# Fitting a minibinder to Plasmodium falciparum P45/48

The binder covers a patch of strands and loops, with an adjoining helix, on the 6-Cys domain of the Plasmodium falciparum gametocyte surface protein P45/48. This surface mixes aromatic rings with acidic side chains.

Target sequence: VIHGCNFSSNVSSKHTFTDSLDISLVDDSAHISCNVHLSEPKYNHLVGLNCPGDIIPDCFFQVYQPESEELEPSNIVYLDSQINIGDIEYYEDAEGDDKIKLFGIVGSIPKTTSFTCICKKDKKSAYMTVTID

Starting minibinder, 86 residues: MSNKEIAEEIVDALDEAGGVVEIVDENGLTIEVEKMIDEGEDYYQTDFPQEGESIIRYYMLNREQLLRKLARDEDFREDLIKVVEQ

The two are predicted to dock like this:
Amino acid sequence: VIHGCNFSSNVSSKHTFTDSLDISLVDDSAHISCNVHLSEPKYNHLVGLNCPGDIIPDCFFQVYQPESEELEPSNIVYLDSQINIGDIEYYEDAEGDDKIKLFGIVGSIPKTTSFTCICKKDKKSAYMTVTID
Amino acid sequence: MSNKEIAEEIVDALDEAGGVVEIVDENGLTIEVEKMIDEGEDYYQTDFPQEGESIIRYYMLNREQLLRKLARDEDFREDLIKVVEQ
Repeated sequence: VIHGCNFSSNVSSKHTFTDSLDISLVDDSAHISCNVHLSEPKYNHLVGLNCPGDIIPDCFFQVYQPESEELEPSNIVYLDSQINIGDIEYYEDAEGDDKIKLFGIVGSIPKTTSFTCICKKDKKSAYMTVTID
Repeated sequence: MSNKEIAEEIVDALDEAGGVVEIVDENGLTIEVEKMIDEGEDYYQTDFPQEGESIIRYYMLNREQLLRKLARDEDFREDLIKVVEQ
């Protein structure tokens, strides 16, 4: 199980997400939000998203800090600078035009961490904000 | 040689090769290492394809992080040392 958001209209045959919010149903120039809360993260917990478009920034190596609705380049941080969990293992996969990005949690997180990744498709935006504590 | 010295040799070999380096393991799987520059800092993406699967496991490490992982992680080091042994 992936703690995260499936923004595609397709159901992945290999990956099960905790949330599904179809980006195709969003009005042009609007956005939807998916909020993921992972309390007491454990070894082998996976966080991720499925996007039928572009994933911004280069998640999860780079993520946005969550304090701005209009995300500026100055709000991009490296995930490993935000999470003190040893080595971060990233994963990528693809199913047709869908892009799947994940990362694995391998230890305890000493303080609350929050960040945002965006899926963009056809002038539509889906925001995934993750909070880990 | 110490694991730190081995790590330095591996990173030096990656820097000398430049661009994308392919390392074929004993099972025929190709590990890719790509050196990139982001905002003036070197990063090394190391991709580990999984046999029979479309999913790729990878790391994104700056030079210090790469040296540290190579020194501390025997399996990671043994995979990448082949770049020196070519």

All structures and binding changes here come from computer predictions, not laboratory measurements. Every mutation is in the binder. Each design is built on and ranked against the current lead, the best so far, beginning with the starting sequence.

## Design 1

True or false: Tyr58 to Ala would cost the binder some binding. True, and the predicted loss is large.

Binder Tyr58, in strand 4, forms a backbone hydrogen bond with target Tyr90 and rests against Tyr90, Tyr91 and Glu92. With alanine, the binder cannot be placed reliably. Alanine can make the same backbone bond, so the missing ring probably matters.

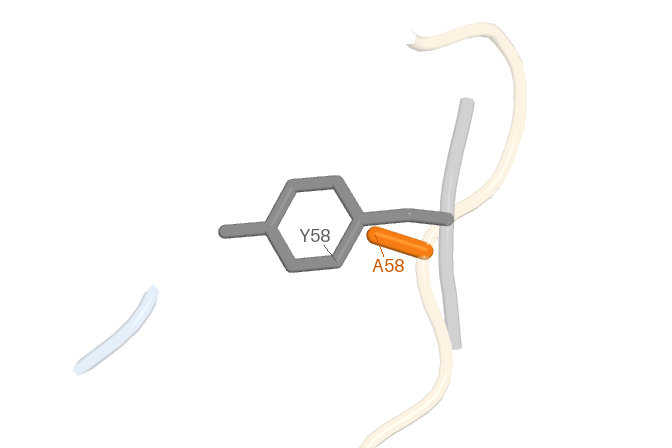
Tyr58 to Ala, with the old binder overlaid on the new pose, old side chain gray and new orange; target residues, blue in close-ups, are too distant to appear. Here and below, any dashes link polar atoms that lie close in one sampled model; the text goes by what most predictions agree on, which may be fewer bonds.

## Design 2

Is Tyr43 to Ile a help, a hindrance, or neither? Neither, by prediction, so the current lead stays.

In binder strand 3, tyrosine touches target Phe61 and Tyr78. Isoleucine keeps only Phe61, suggesting that a smaller hydrophobic group suffices.

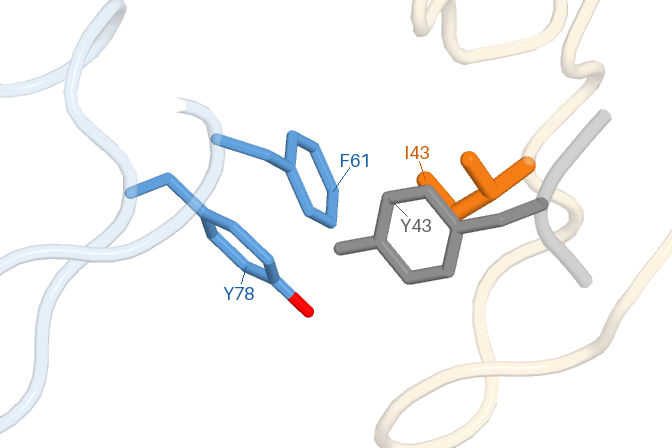
Tyr43 to Ile beside target Phe61 and Tyr78.

## Design 3

What happens when the binder carries Arg57 to Val and Tyr58 to Trp? Predicted binding deteriorates sharply, and both are dropped.

In strand 4, binder Arg57 lies against target Tyr91, which Tyr58 also touches. The variant has no dependable pose. Valine may be too short or tryptophan too bulky, but their effects cannot be separated.

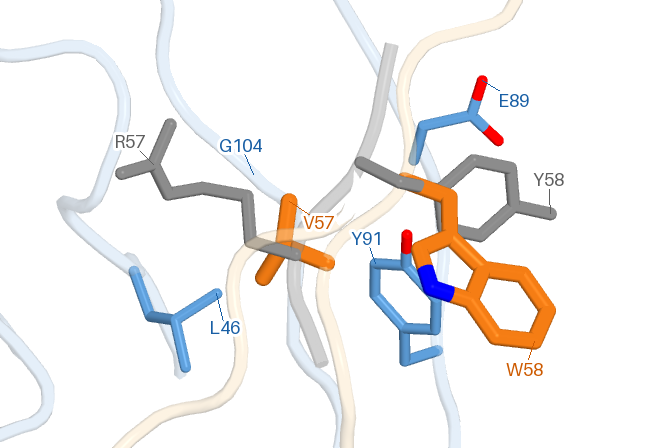
Arg57 to Val and Tyr58 to Trp, old binder overlaid on the new pose, with target Leu46, Glu89 and Tyr91.

## Design 4

Are Ile23 to Val, Tyr43 to Ile and Ile55 to Leu together expected to enhance or reduce affinity? They are expected to do neither, leaving the current lead in place.

Binder position 23, in strand 1, makes no lasting target contact either way. Ile43 again keeps target Phe61 and loses Tyr78. Binder Leu55, in a loop, preserves contact with target Tyr91 and Asp93 and adds a backbone hydrogen bond to Asp93, without evident net benefit.

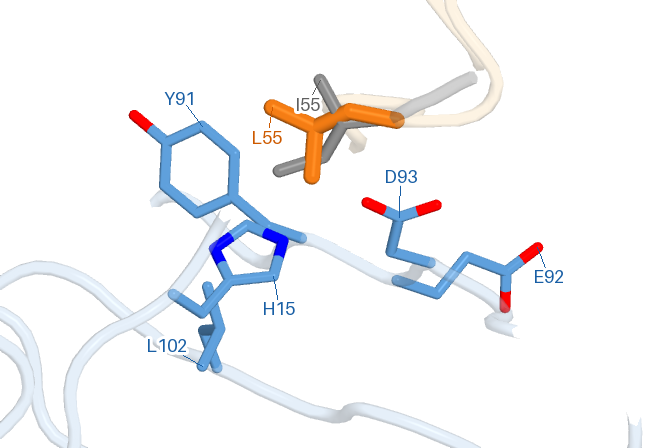
Ile55 to Leu among target His15, Tyr91, Asp93 and Leu102.

## Design 5

Assume Tyr58 to Trp and Tyr59 to Ile are introduced. Is binding predicted to drop? Yes, steeply, so neither is kept.

Binder Tyr59, also in strand 4, touches and hydrogen-bonds to target Glu89. Isoleucine's side chain cannot make that bond, and tryptophan may fit poorly against target Tyr90 through Glu92. Either could explain why the binder's placement becomes uncertain.

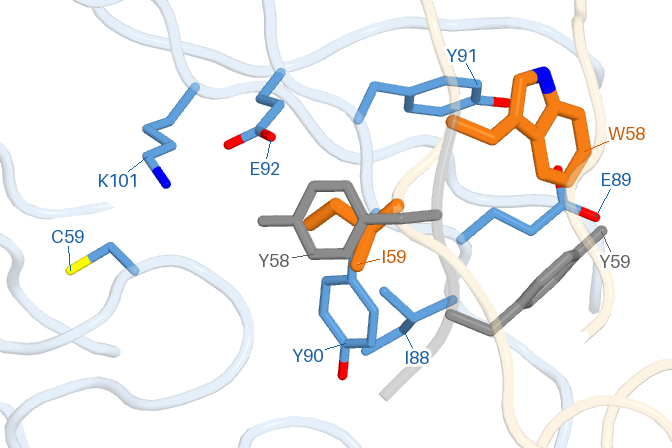
Tyr58 to Trp and Tyr59 to Ile near target Ile88 through Glu92.

## Design 6

Should the variant with Ile23 to Val, Glu39 to Asp and Ile55 to Leu be considered a downgrade? No, it is a predicted upgrade, and all three carry forward in the current lead.

Binder Val23 still has no lasting target contact. Loop residue Asp39 grazes target Tyr78, where glutamate had no steady partner, while Leu55 meets target Tyr91 and Asp93 as isoleucine did. These contacts do not explain the gain, and no single mutation can be credited.

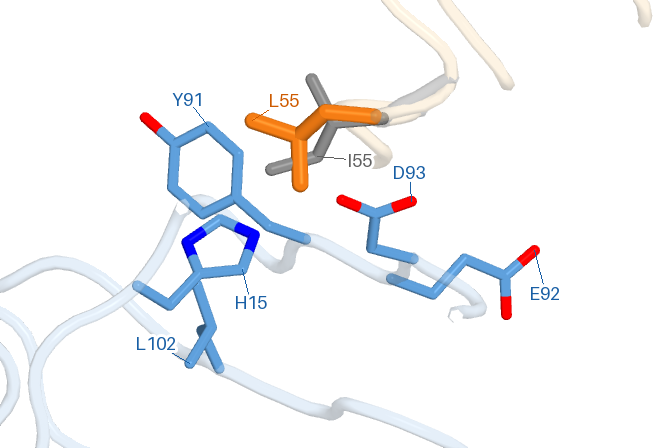
Ile55 to Leu with target His15, Tyr91, Asp93 and Leu102.

## Design 7

True or false: combining Leu55 to Phe, Arg57 to Tyr and Tyr58 to Phe would cost binding. True, predicted binding falls heavily, and the set is discarded.

All three original binder residues touch target Tyr91; afterward, no trustworthy pose emerges. Added rings might crowd this stretch, or binder Tyr58's lost hydroxyl might matter.

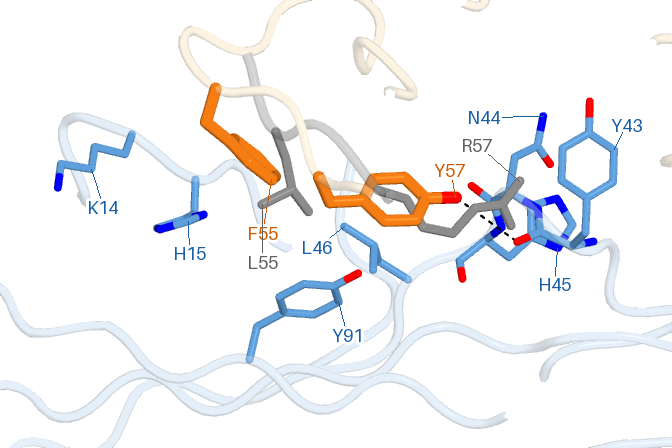
Leu55 to Phe and Arg57 to Tyr, old binder overlaid on the new pose, with target Lys14, His15, Leu46 and Tyr91.

## Design 8

What is your verdict on Tyr59 to Arg: help, hindrance, or neither? A major predicted hindrance, so tyrosine stays.

Arginine looks like a natural partner for target Glu89, yet the binder no longer settles convincingly. A flexible, charged chain apparently cannot replace tyrosine's combination of ring packing and hydrogen bonding.

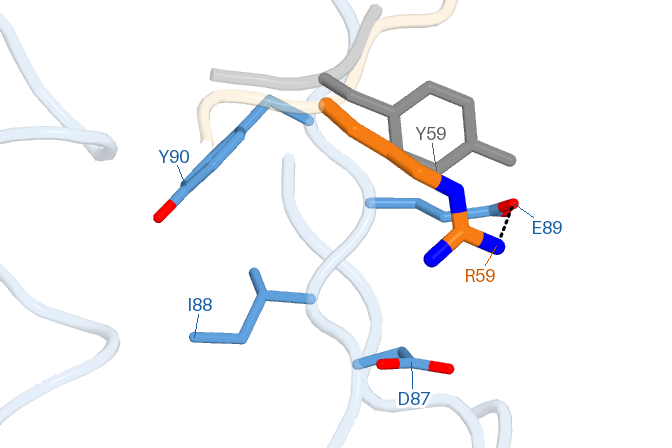
Tyr59 to Arg near target Asp87 through Tyr90.

## Design 9

What happens to binding with Leu55 to Arg and Tyr58 to Ile? It is predicted to deteriorate greatly, and the current lead stands.

The binder gives up a hydrophobic side chain beside target Tyr91 and a ring against Tyr90 through Glu92, and its position becomes doubtful. Ring loss would fit the alanine result, though Arg55 may contribute.

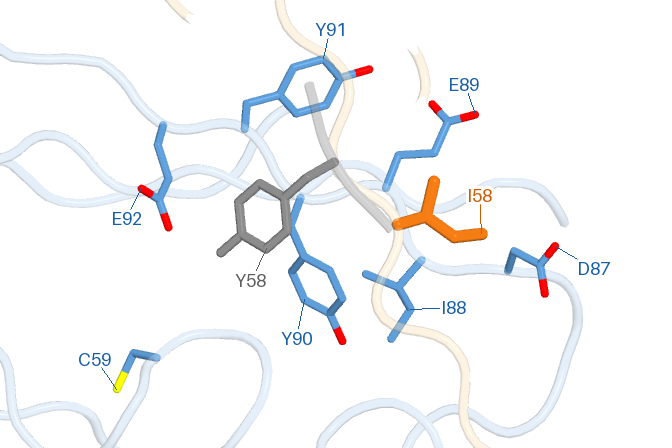
Tyr58 to Ile near target Tyr90, Tyr91 and Glu92.

## Design 10

Is pairing Ser54 to Tyr with Leu55 to His expected to enhance or reduce affinity? It is expected to reduce it greatly, so both are left behind.

In this binder loop, Ser54 hydrogen-bonds to target Lys14 and Asp93, while Leu55 leans on target Tyr91 and Asp93. The variant yields no reliable arrangement. Tyrosine may crowd the small polar site, or histidine may replace leucine poorly.

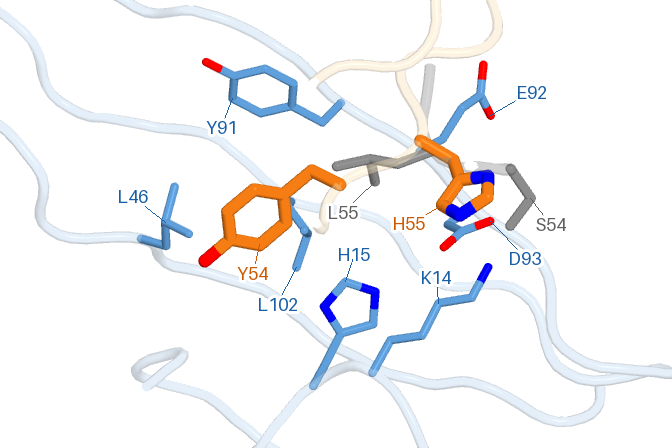
Ser54 to Tyr and Leu55 to His near target Lys14, His15, Tyr91 and Asp93.

## Design 11

Suppose Tyr59 to Asn is introduced. Is binding predicted to drop? Yes, by a wide margin, and the mutation is rejected.

Asparagine loses tyrosine's hold on target Glu89 and only brushes Ile88 and Tyr90. Among other shifts, binder Arg57 gains a salt bridge to target Glu89, while binder Lys69 loses one to target Asp87. As with arginine, polarity without the ring seems insufficient.

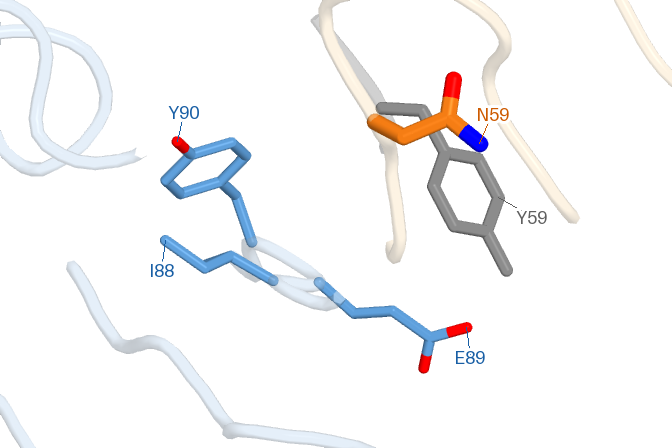
Tyr59 to Asn beside target Ile88, Glu89 and Tyr90.

## Design 12

Is the combination of Asp38 to Thr, Tyr43 to Ile and Gln65 to Lys a downgrade? No, it is predicted to be a lateral move and is not adopted.

In binder strand 2, Thr38 trades aspartate's hydrogen bonds to target Gln62 and Tyr78 for glancing contacts, while neighboring Asp39 gains a bond to Tyr78. Binder Ile43 keeps only target Phe61. In binder helix 2, Lys65 replaces a hydrogen bond to target Asp80 with a salt bridge. Gains and losses may cancel.

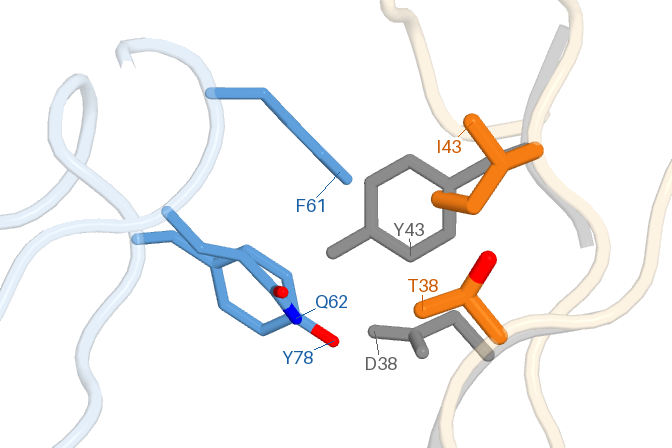
Asp38 to Thr and Tyr43 to Ile with target Phe61, Gln62 and Tyr78.

## Design 13

True or false: Asp39 to Leu would cost binding. False; predicted binding is retained, and the current lead is unchanged.

The binder's faint loop contact with target Tyr78 becomes a backbone hydrogen bond, while its Asp38 loses bonds to target Gln62 and Tyr78. An acid at position 39 therefore seems dispensable.

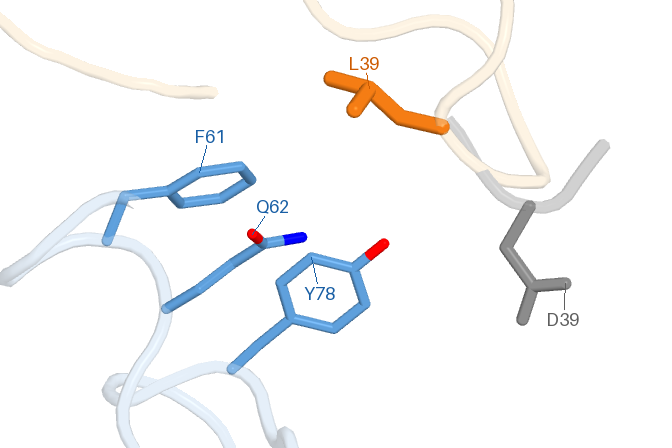
Asp39 to Leu near target Phe61, Gln62 and Tyr78.

## Design 14

Would you call Gln45 to Arg a help, a hindrance, or neither? A predicted help, and it joins the current lead.

Glutamine, in binder strand 3, has no steady target partner; the longer, positive arginine forms a salt bridge with target Glu92. It may also offset repulsion between Glu92 and binder Asp47. Elsewhere, binder Leu55 gains contact with target His15.

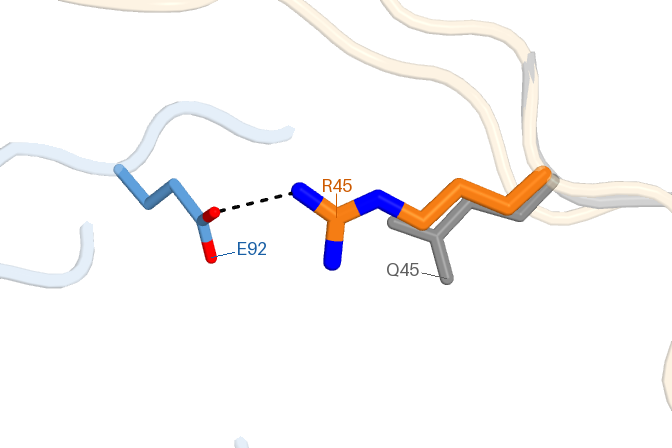
Gln45 to Arg beside target Glu92.

## Design 15

What happens when this current lead carries Tyr43 to Ile? Predicted binding stays about level, so tyrosine remains.

Isoleucine again holds target Phe61 and releases Tyr78. Contacts elsewhere with target Gln62, His15 and Ile88 also lapse, apparently at little cost.

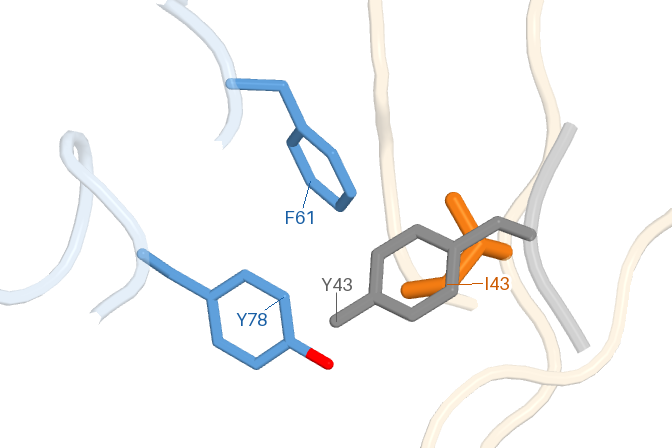
Tyr43 to Ile with target Phe61 and Tyr78.

## Design 16

Are Glu32 to Arg and Asp38 to Ile together expected to enhance or reduce affinity? They are expected to enhance it, and both are kept.

Both sit in binder strand 2, where position 32 has no lasting target contact before or after. Ile38 gives up hydrogen bonds to target Gln62 and Tyr78 and nestles against Phe61 and Tyr78. Binder Asp39 now hydrogen-bonds to target Tyr78, which binder Tyr43 releases. Covering the aromatic patch plausibly helps, as might reducing negative charge near an acidic surface, but neither mutation is tested alone.

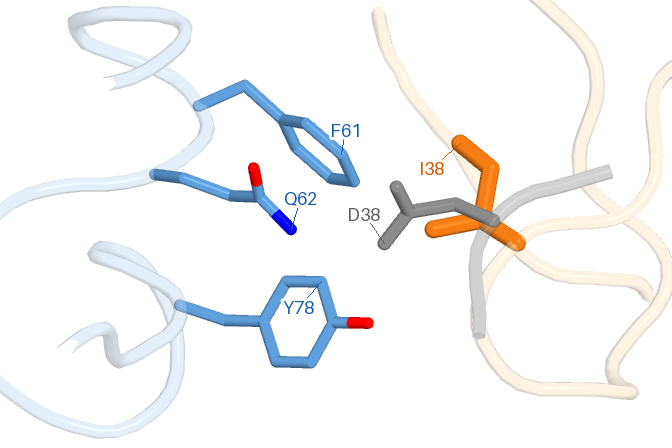
Asp38 to Ile beside target Phe61, Gln62 and Tyr78.

## What this target wants

Design 16 ranks best overall, with predicted binding far better than the start. It carries Ile23 to Val, Glu32 to Arg, Asp38 to Ile, Glu39 to Asp, Gln45 to Arg and Ile55 to Leu.

Final sequence: MSNKEIAEEIVDALDEAGGVVEVVDENGLTIRVEKMIIDGEDYYRTDFPQEGESLIRYYMLNREQLLRKLARDEDFREDLIKVVEQ

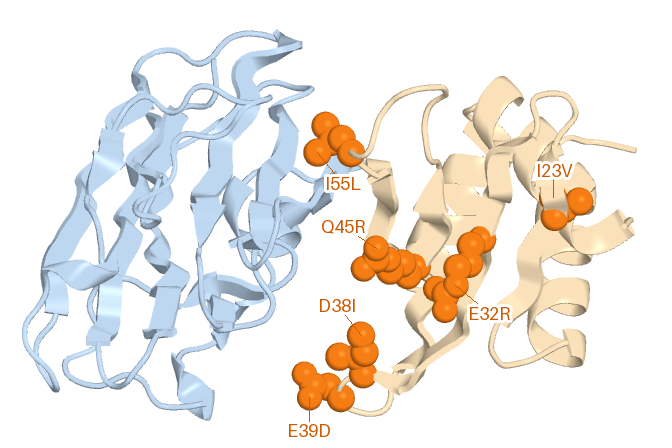
The final complex, target pale blue and binder pale orange, with side chains that differ from the start as orange spheres.

The predictions favor an interface built on binder strand 4, where Ile56 and Tyr58 pair their backbones with target Glu92 and Tyr90. They favor tyrosine at binder positions 58 and 59: every design replacing either fares far worse, although only alanine is tested alone at 58. In the preceding loop, they support small, polar Ser54 and an aliphatic residue at 55.

Around this core, they favor positive Arg45 facing target Glu92 and, less certainly, hydrophobic Ile38 against target Phe61 and Tyr78. Binder position 43 accepts tyrosine or isoleucine. Binder Met60, Gln65 and Lys69 add contacts whose individual importance is untested. The predictions discourage loading binder positions 54 to 57 with rings, or trading Tyr59 for a charge simply because an acid lies nearby.